Reading a nanobody interface with a SnoaL-like protein

The starting design is a 126-residue nanobody that sits against a bacterial SnoaL-like domain-containing protein. Its long CDR3 loop reaches the target's strands, while CDR1, CDR2 and part of the framework rest on a helix and the loop that follows it.

Target sequence: MSDKNKAILEEANAAIAEGNNEGFLSCCTDDTEWMFVGDKTLKGKEAVRQYMAMTYIEPPKFMVSNLIAEGNFVTALGDITMKDEDGKAAHYSYCDIWRFRDGKIVELRAFVIKT

Starting nanobody: EVQLVESGGGLVQPGGSLRLSCAASGFSIGDDVYIHWVRRAPGKGEELVARISASRGTTYYADSVKGRFTISADISKNTAYLQMNSLRVEDTAVYYCARFYANPHPTLNADHFAHWGQGTLVTVSS

Residues are numbered sequentially along each chain, not by an antibody scheme. Every structure here is modelled, and whether a substitution strengthens, weakens or preserves binding is computed rather than measured.

In CDR3, His105 and Thr107 hydrogen-bond to the target's Asp96, and the backbones of Pro106 and Leu108 bond to the target's Tyr56 and Tyr51, respectively. Along the helix, the binder's His36, Val38, Leu48 and Trp116 surround the target's Met54. Just beyond it, the binder's Tyr34 and Arg51 lean against the target's Ile57.

Suppose someone swaps in Pro106Phe, in the binder's CDR3. Is that an upgrade for binding? No, the prediction is more of a wash. Proline lies against the target's Tyr56, Pro60 and Phe62. Phenylalanine reaches farther, to the target's Asn13, Ile16, Trp34 and Trp98, but loses the backbone hydrogen bond to Tyr56, and the binder's His105 loses its bond to the target's Asp96. The extra nonpolar contact may simply offset these losses. Proline stays.

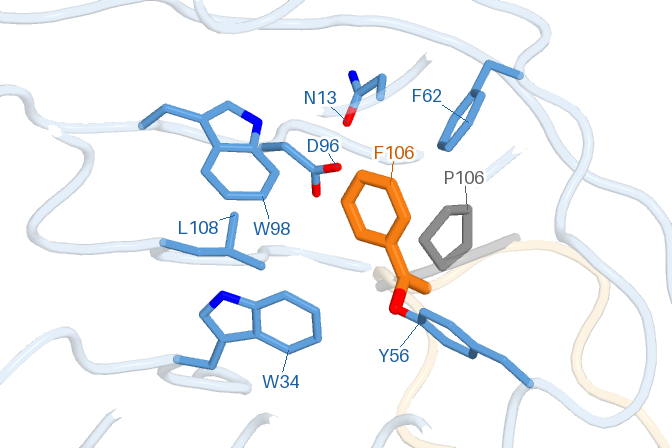
Pro106Phe, with the old side chain in gray, the new one in orange and target residues, including Trp34, Tyr56, Phe62 and Trp98, in blue. Dashes in these pictures mark polar contacts in a single prediction; only those that persist from model to model count as bonds in the text.

Does Ala110Val, also in CDR3, reduce the binder's affinity for the target? No, predicted affinity stays as it is. Both side chains touch the target's Thr55, but with valine the backbone hydrogen bond to the target's Tyr51 disappears. The binder's Asn103 bonds to that tyrosine instead, which may compensate. The substitution is not kept.

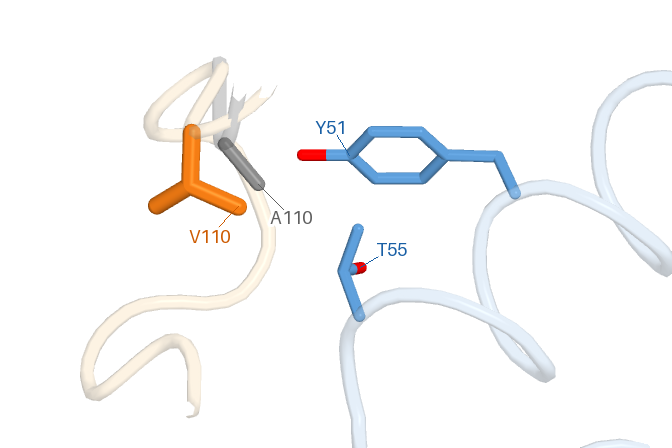
Ala110Val beside the target's Tyr51 and Thr55.

If Arg51His is made in CDR2, does binding suffer? No, it is expected to hold steady. Arginine hydrogen-bonds to the backbone of the target's Ala53 and rests against Ile57, while histidine keeps only the Ile57 contact. That hydrogen bond seems dispensable, at least when a ring occupies the space. The start remains the best design so far.

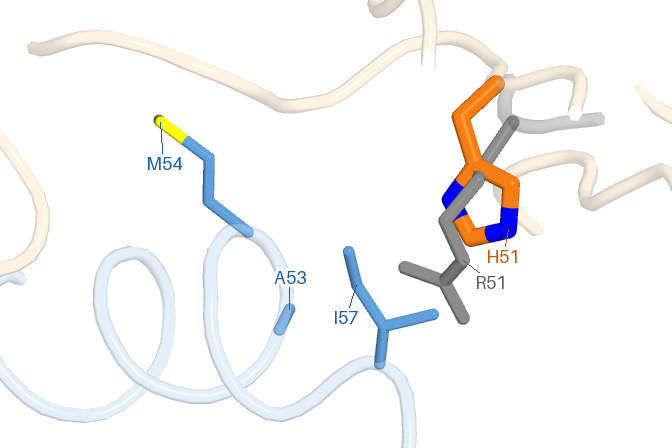
Arg51His with the target's Ala53, Met54 and Ile57.

If the binder carries Pro104Gly in CDR3, does its binding get stronger? Yes, it is predicted to strengthen. Proline's contact with the target's Met82 gives way to a hydrogen bond between the backbones of glycine and the target's Thr55. The binder's Asp32 and Tyr101 also engage the target's Lys83, although the binder's Tyr34 loses its bond to the target's Glu58. Glycine allows backbone angles that proline forbids, so the loop plausibly settles more comfortably. This becomes the best design so far.

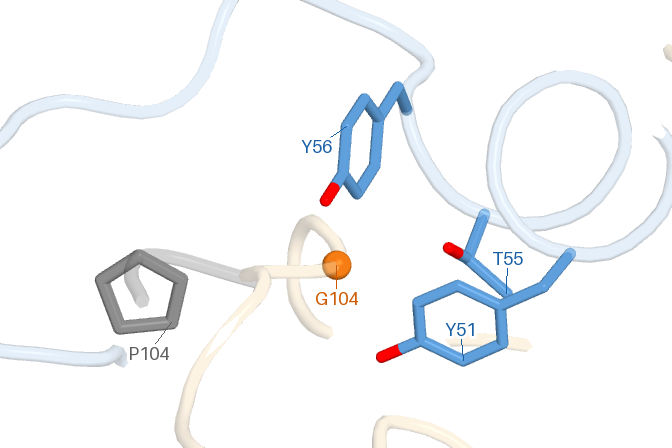
Pro104Gly, with the old binder laid onto the new pose, near the target's Tyr51, Thr55 and Tyr56.

Is Asn109Pro, farther along CDR3, a gain, a loss or neutral for binding? It is a predicted gain. Asparagine touches the target's Phe36, Asp39 and Lys40 and hydrogen-bonds to Asp39, whereas proline only grazes Asp39. Those local contacts do not explain the improvement. Proline may hold this part of the loop in a useful shape, and the framework's Glu47 and Leu48 now reach the target's Gln50. The substitution is carried forward with Pro104Gly.

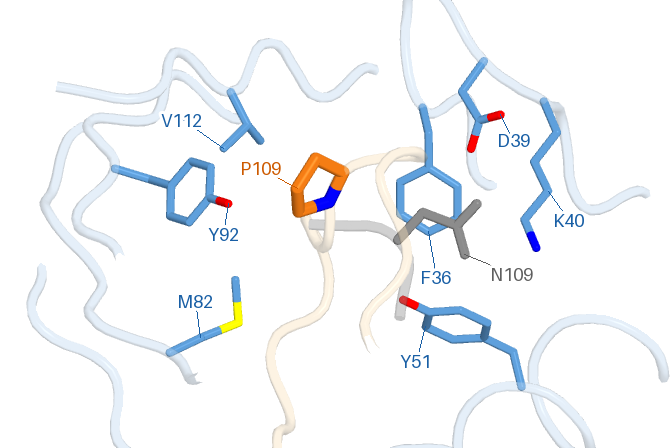
Asn109Pro among target residues including Phe36, Asp39, Lys40 and Val112.

Suppose Arg51Thr goes into CDR2. Is that an upgrade? No, it is a computed downgrade. Threonine still touches the target's Ile57 but gives up the hydrogen bond to the backbone of Ala53. Histidine loses the same bond without penalty in the earlier background, so the likelier trouble is that a short, branched side chain fills this space poorly. Arginine stays.

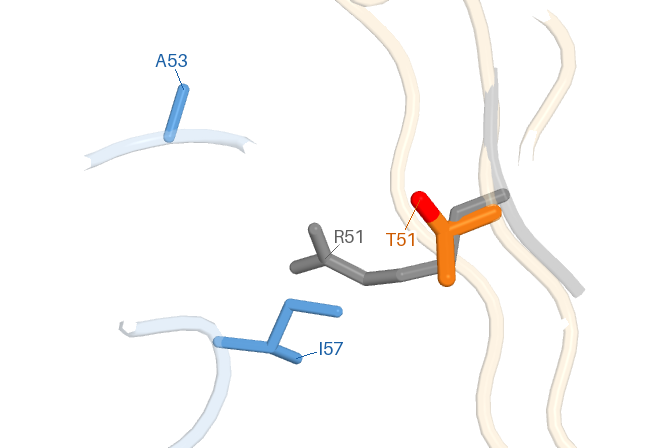
Arg51Thr beside the target's Ala53 and Ile57.

Does Tyr34Lys, in CDR1, reduce affinity? Yes, it reduces predicted affinity sharply. Lysine still meets the target's Ile57, but it offers a flexible, charged chain where tyrosine offers a broad ring. Neighboring contacts go too: the binder's His36, Arg51 and Arg56 let go of the side chains of the target's Met54, Ile57 and Glu58, respectively. The ring may help organize this whole patch, and tyrosine is retained.

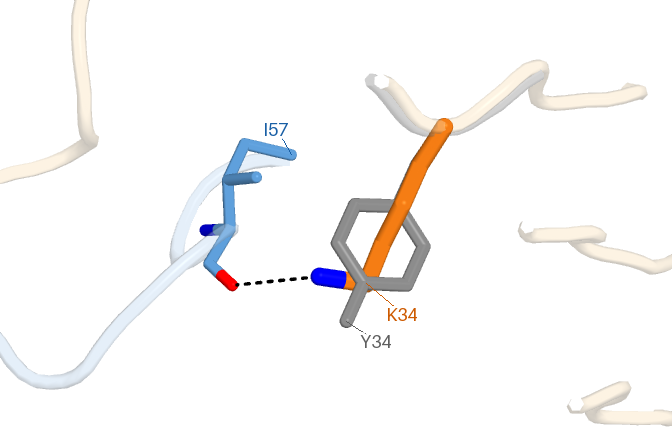
Tyr34Lys, with the old binder laid onto the new pose, next to the target's Ile57.

If Asn103Ser is made in CDR3, does binding suffer? Yes, it is predicted to suffer. Asparagine lies against the target's Met82 and hydrogen-bonds to the backbone of Lys83. Serine merely brushes the target's Thr55, Glu58 and Met82. It is polar too, but probably too short to bridge the same gap, so asparagine stays.

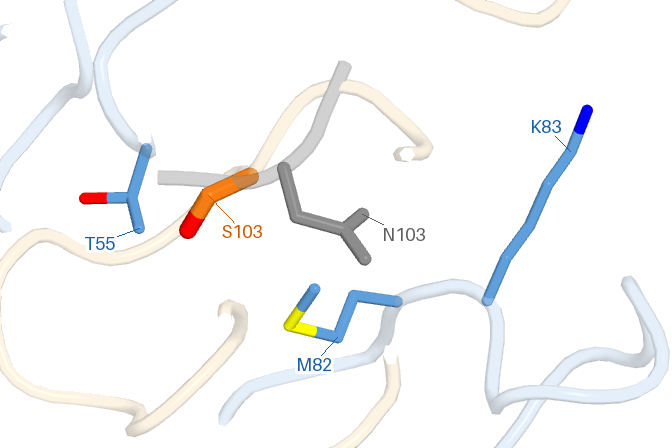
Asn103Ser with the target's Thr55, Met82 and Lys83.

If the binder carries Asp111Ser in CDR3, does binding get stronger? Yes, modelled binding strengthens. In the best design so far, this aspartate has no consistent partner, whereas serine hydrogen-bonds to the target's Asp39. Replacing a negative charge with a hydroxyl near an acidic residue plausibly turns repulsion into attraction. The binder's Glu46 also gains a salt bridge to the target's Lys40, and the binder's His112 a hydrogen bond to the target's Tyr92. Serine is carried forward.

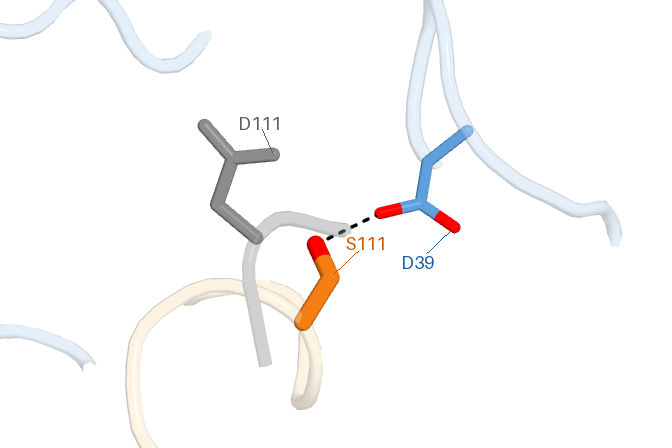
Asp111Ser beside the target's Asp39.

Would you call Gly104Ala, in CDR3, a gain, a loss or neutral? It is computed to be neutral. Glycine now only skims the target's Pro60 and Lys61, and alanine does the same. There seems to be room for a methyl group, which suggests that the earlier gain owes more to removing proline than to glycine's unique flexibility. Glycine stays.

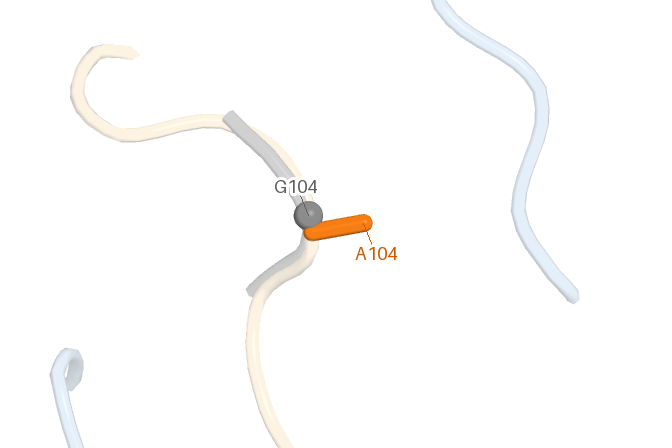
Gly104Ala, with no target residue close enough to be drawn.

Suppose someone swaps in Phe113Arg, late in CDR3. Is that an upgrade? No, predicted binding is much the same. Arginine keeps phenylalanine's contacts with the target's Thr55 and Met82, presumably through its long hydrocarbon stem, and adds a hydrogen bond to the backbone of Thr55. Meanwhile the binder's His112 parts from the target's Tyr92, perhaps cancelling any benefit. Phenylalanine is retained.

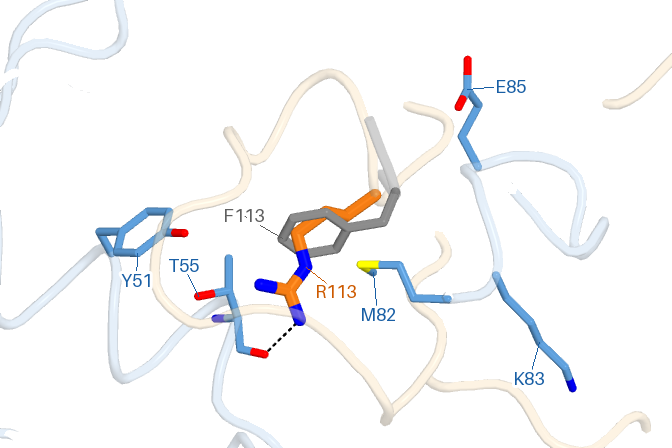
Phe113Arg among target residues including Thr55, Met82 and Glu85.

Does Phe113Leu, at the same position, reduce affinity? No, it leaves computed affinity about where it is. The smaller leucine touches the target's Thr55 but no longer Met82, which the binder's His105 now contacts. Taken with the arginine trial, this suggests that an aromatic ring is optional here. The best design so far is unchanged.

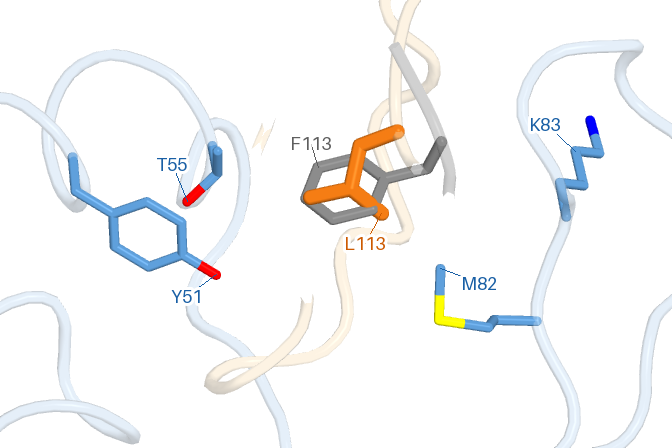
Phe113Leu with the target's Tyr51, Thr55, Met82 and Lys83.

If Tyr34Leu is made in CDR1, does binding suffer? Yes, it is predicted to suffer badly. Leucine, like tyrosine, touches the target's Ile57, but the binder's His36 loses its own contact there, and the binder's Thr107 no longer sits snugly against the target's Asp96. Since leucine is uncharged, charge alone is unlikely to explain the lysine result. Both substitutions remove a flat aromatic surface, which may be what matters. Tyrosine stays.

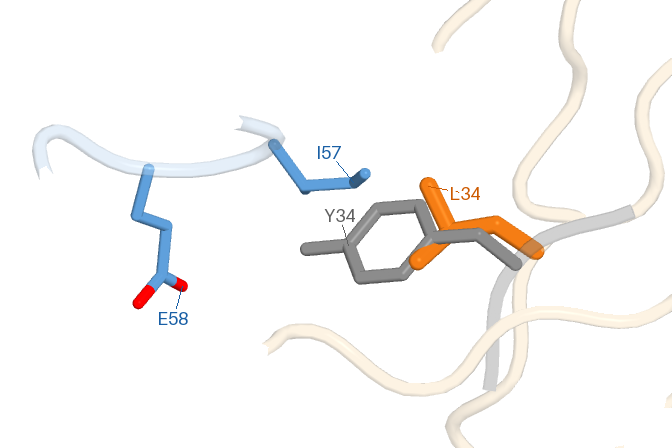
Tyr34Leu beside the target's Ile57 and Glu58.

If the binder carries Gly104Trp in CDR3, does binding get stronger? No, it is expected to weaken instead. Where glycine hardly meets the target, tryptophan presses against its Lys61 and Met82 and makes a backbone hydrogen bond with Lys61. These added contacts do not account for a loss. With glycine and alanine both acceptable, one possibility is that the bulky ring strains the loop. Glycine is retained.

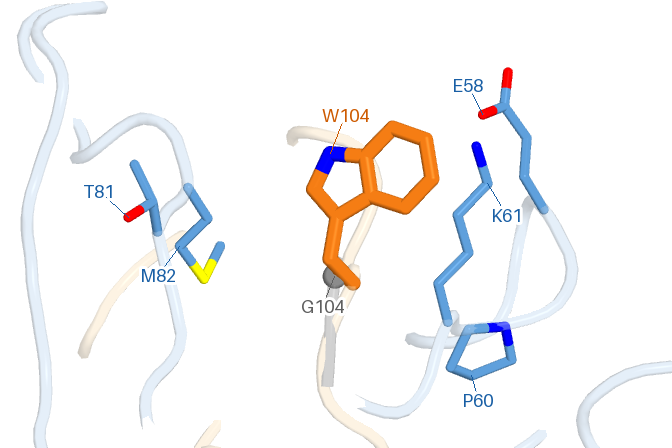
Gly104Trp among target residues including Pro60, Lys61 and Met82.

Does Pro109His, in CDR3, count as a gain, a loss or neutral? It is a predicted loss. Proline by now rests on the target's Phe36 and Val112, while histidine touches Phe36, Asp39, Lys40 and Tyr51. Nearby, the binder's Pro106 loses its backbone bond to the target's Tyr56, and the binder's Thr107 leaves the target's Trp98 and Leu108. Both asparagine and histidine fare worse than proline, consistent with its ring bracing the loop. Proline stays.

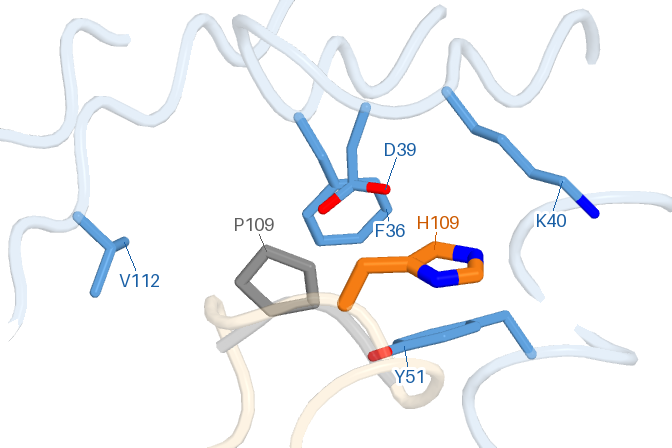
Pro109His with the target's Phe36, Asp39, Lys40, Tyr51 and Val112.

Suppose Ala114Ser goes in near the end of CDR3. Is that an upgrade? Yes, it is a predicted upgrade. Alanine has no lasting contact with the target, and serine only just reaches its Glu85, so direct contact explains little. The effect may be indirect: the binder's Pro106 gains a backbone bond to the target's Tyr51 and a contact with Lys61, and the binder's Thr107 meets the target's Phe62. Serine joins the best design so far.

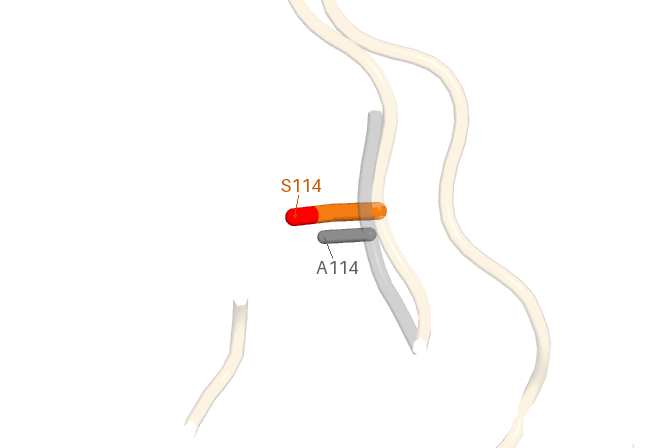
Ala114Ser, with no target residue near enough to be shown.

Does Tyr34Phe, in CDR1, reduce affinity? No, predicted affinity is essentially unchanged. Phenylalanine lies against the target's Ile57 just as tyrosine does. Losing only the hydroxyl is tolerated, while lysine and leucine are very costly, so the aromatic ring appears to be the important part. With nothing gained, tyrosine stays.

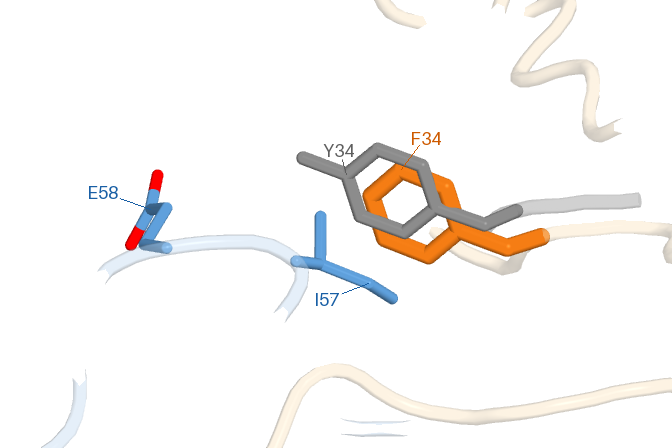
Tyr34Phe beside the target's Ile57 and Glu58.

The best design overall carries Pro104Gly+Asn109Pro+Asp111Ser+Ala114Ser, all in CDR3. It is predicted to bind far better than the start, and its interface is modelled with confidence.

Final nanobody: EVQLVESGGGLVQPGGSLRLSCAASGFSIGDDVYIHWVRRAPGKGEELVARISASRGTTYYADSVKGRFTISADISKNTAYLQMNSLRVEDTAVYYCARFYANGHPTLPASHFSHWGQGTLVTVSS

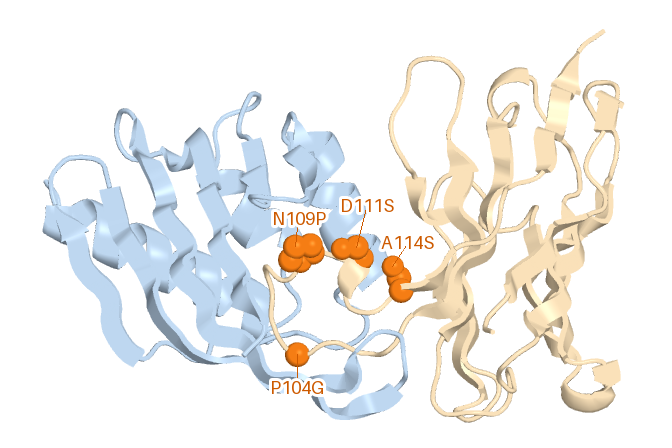
The whole final complex, with the target in pale blue, the binder in pale orange and the side chains that differ from the start as orange spheres.

What, then, does this target want from a binder? The predictions favor a CDR3 whose His105, Pro106, Thr107 and Leu108 nestle among the target's aromatic and nonpolar residues, with hydrogen bonds to its Tyr51, Tyr56 and Asp96. Of that stretch only position 106 is varied, so its importance is inferred mainly from contacts. Around it, the favored binder has asparagine rather than serine at 103, a small glycine or alanine at 104, proline at 109, serine rather than aspartate at 111 facing the target's Asp39, and serine at 114. Position 113 is forgiving, accepting phenylalanine, leucine or arginine.

At the target's Met54 and Ile57, the predictions favor an aromatic ring at binder position 34 and arginine or histidine at 51, alongside the framework residues that cover the methionine. They argue most strongly against lysine or leucine at 34, and also against threonine at 51, proline or tryptophan at 104, and asparagine or histidine at 109. Larger side chains that touch more of the target bring no predicted gain in these trials. The gains come from small residues that appear to help the loop sit well.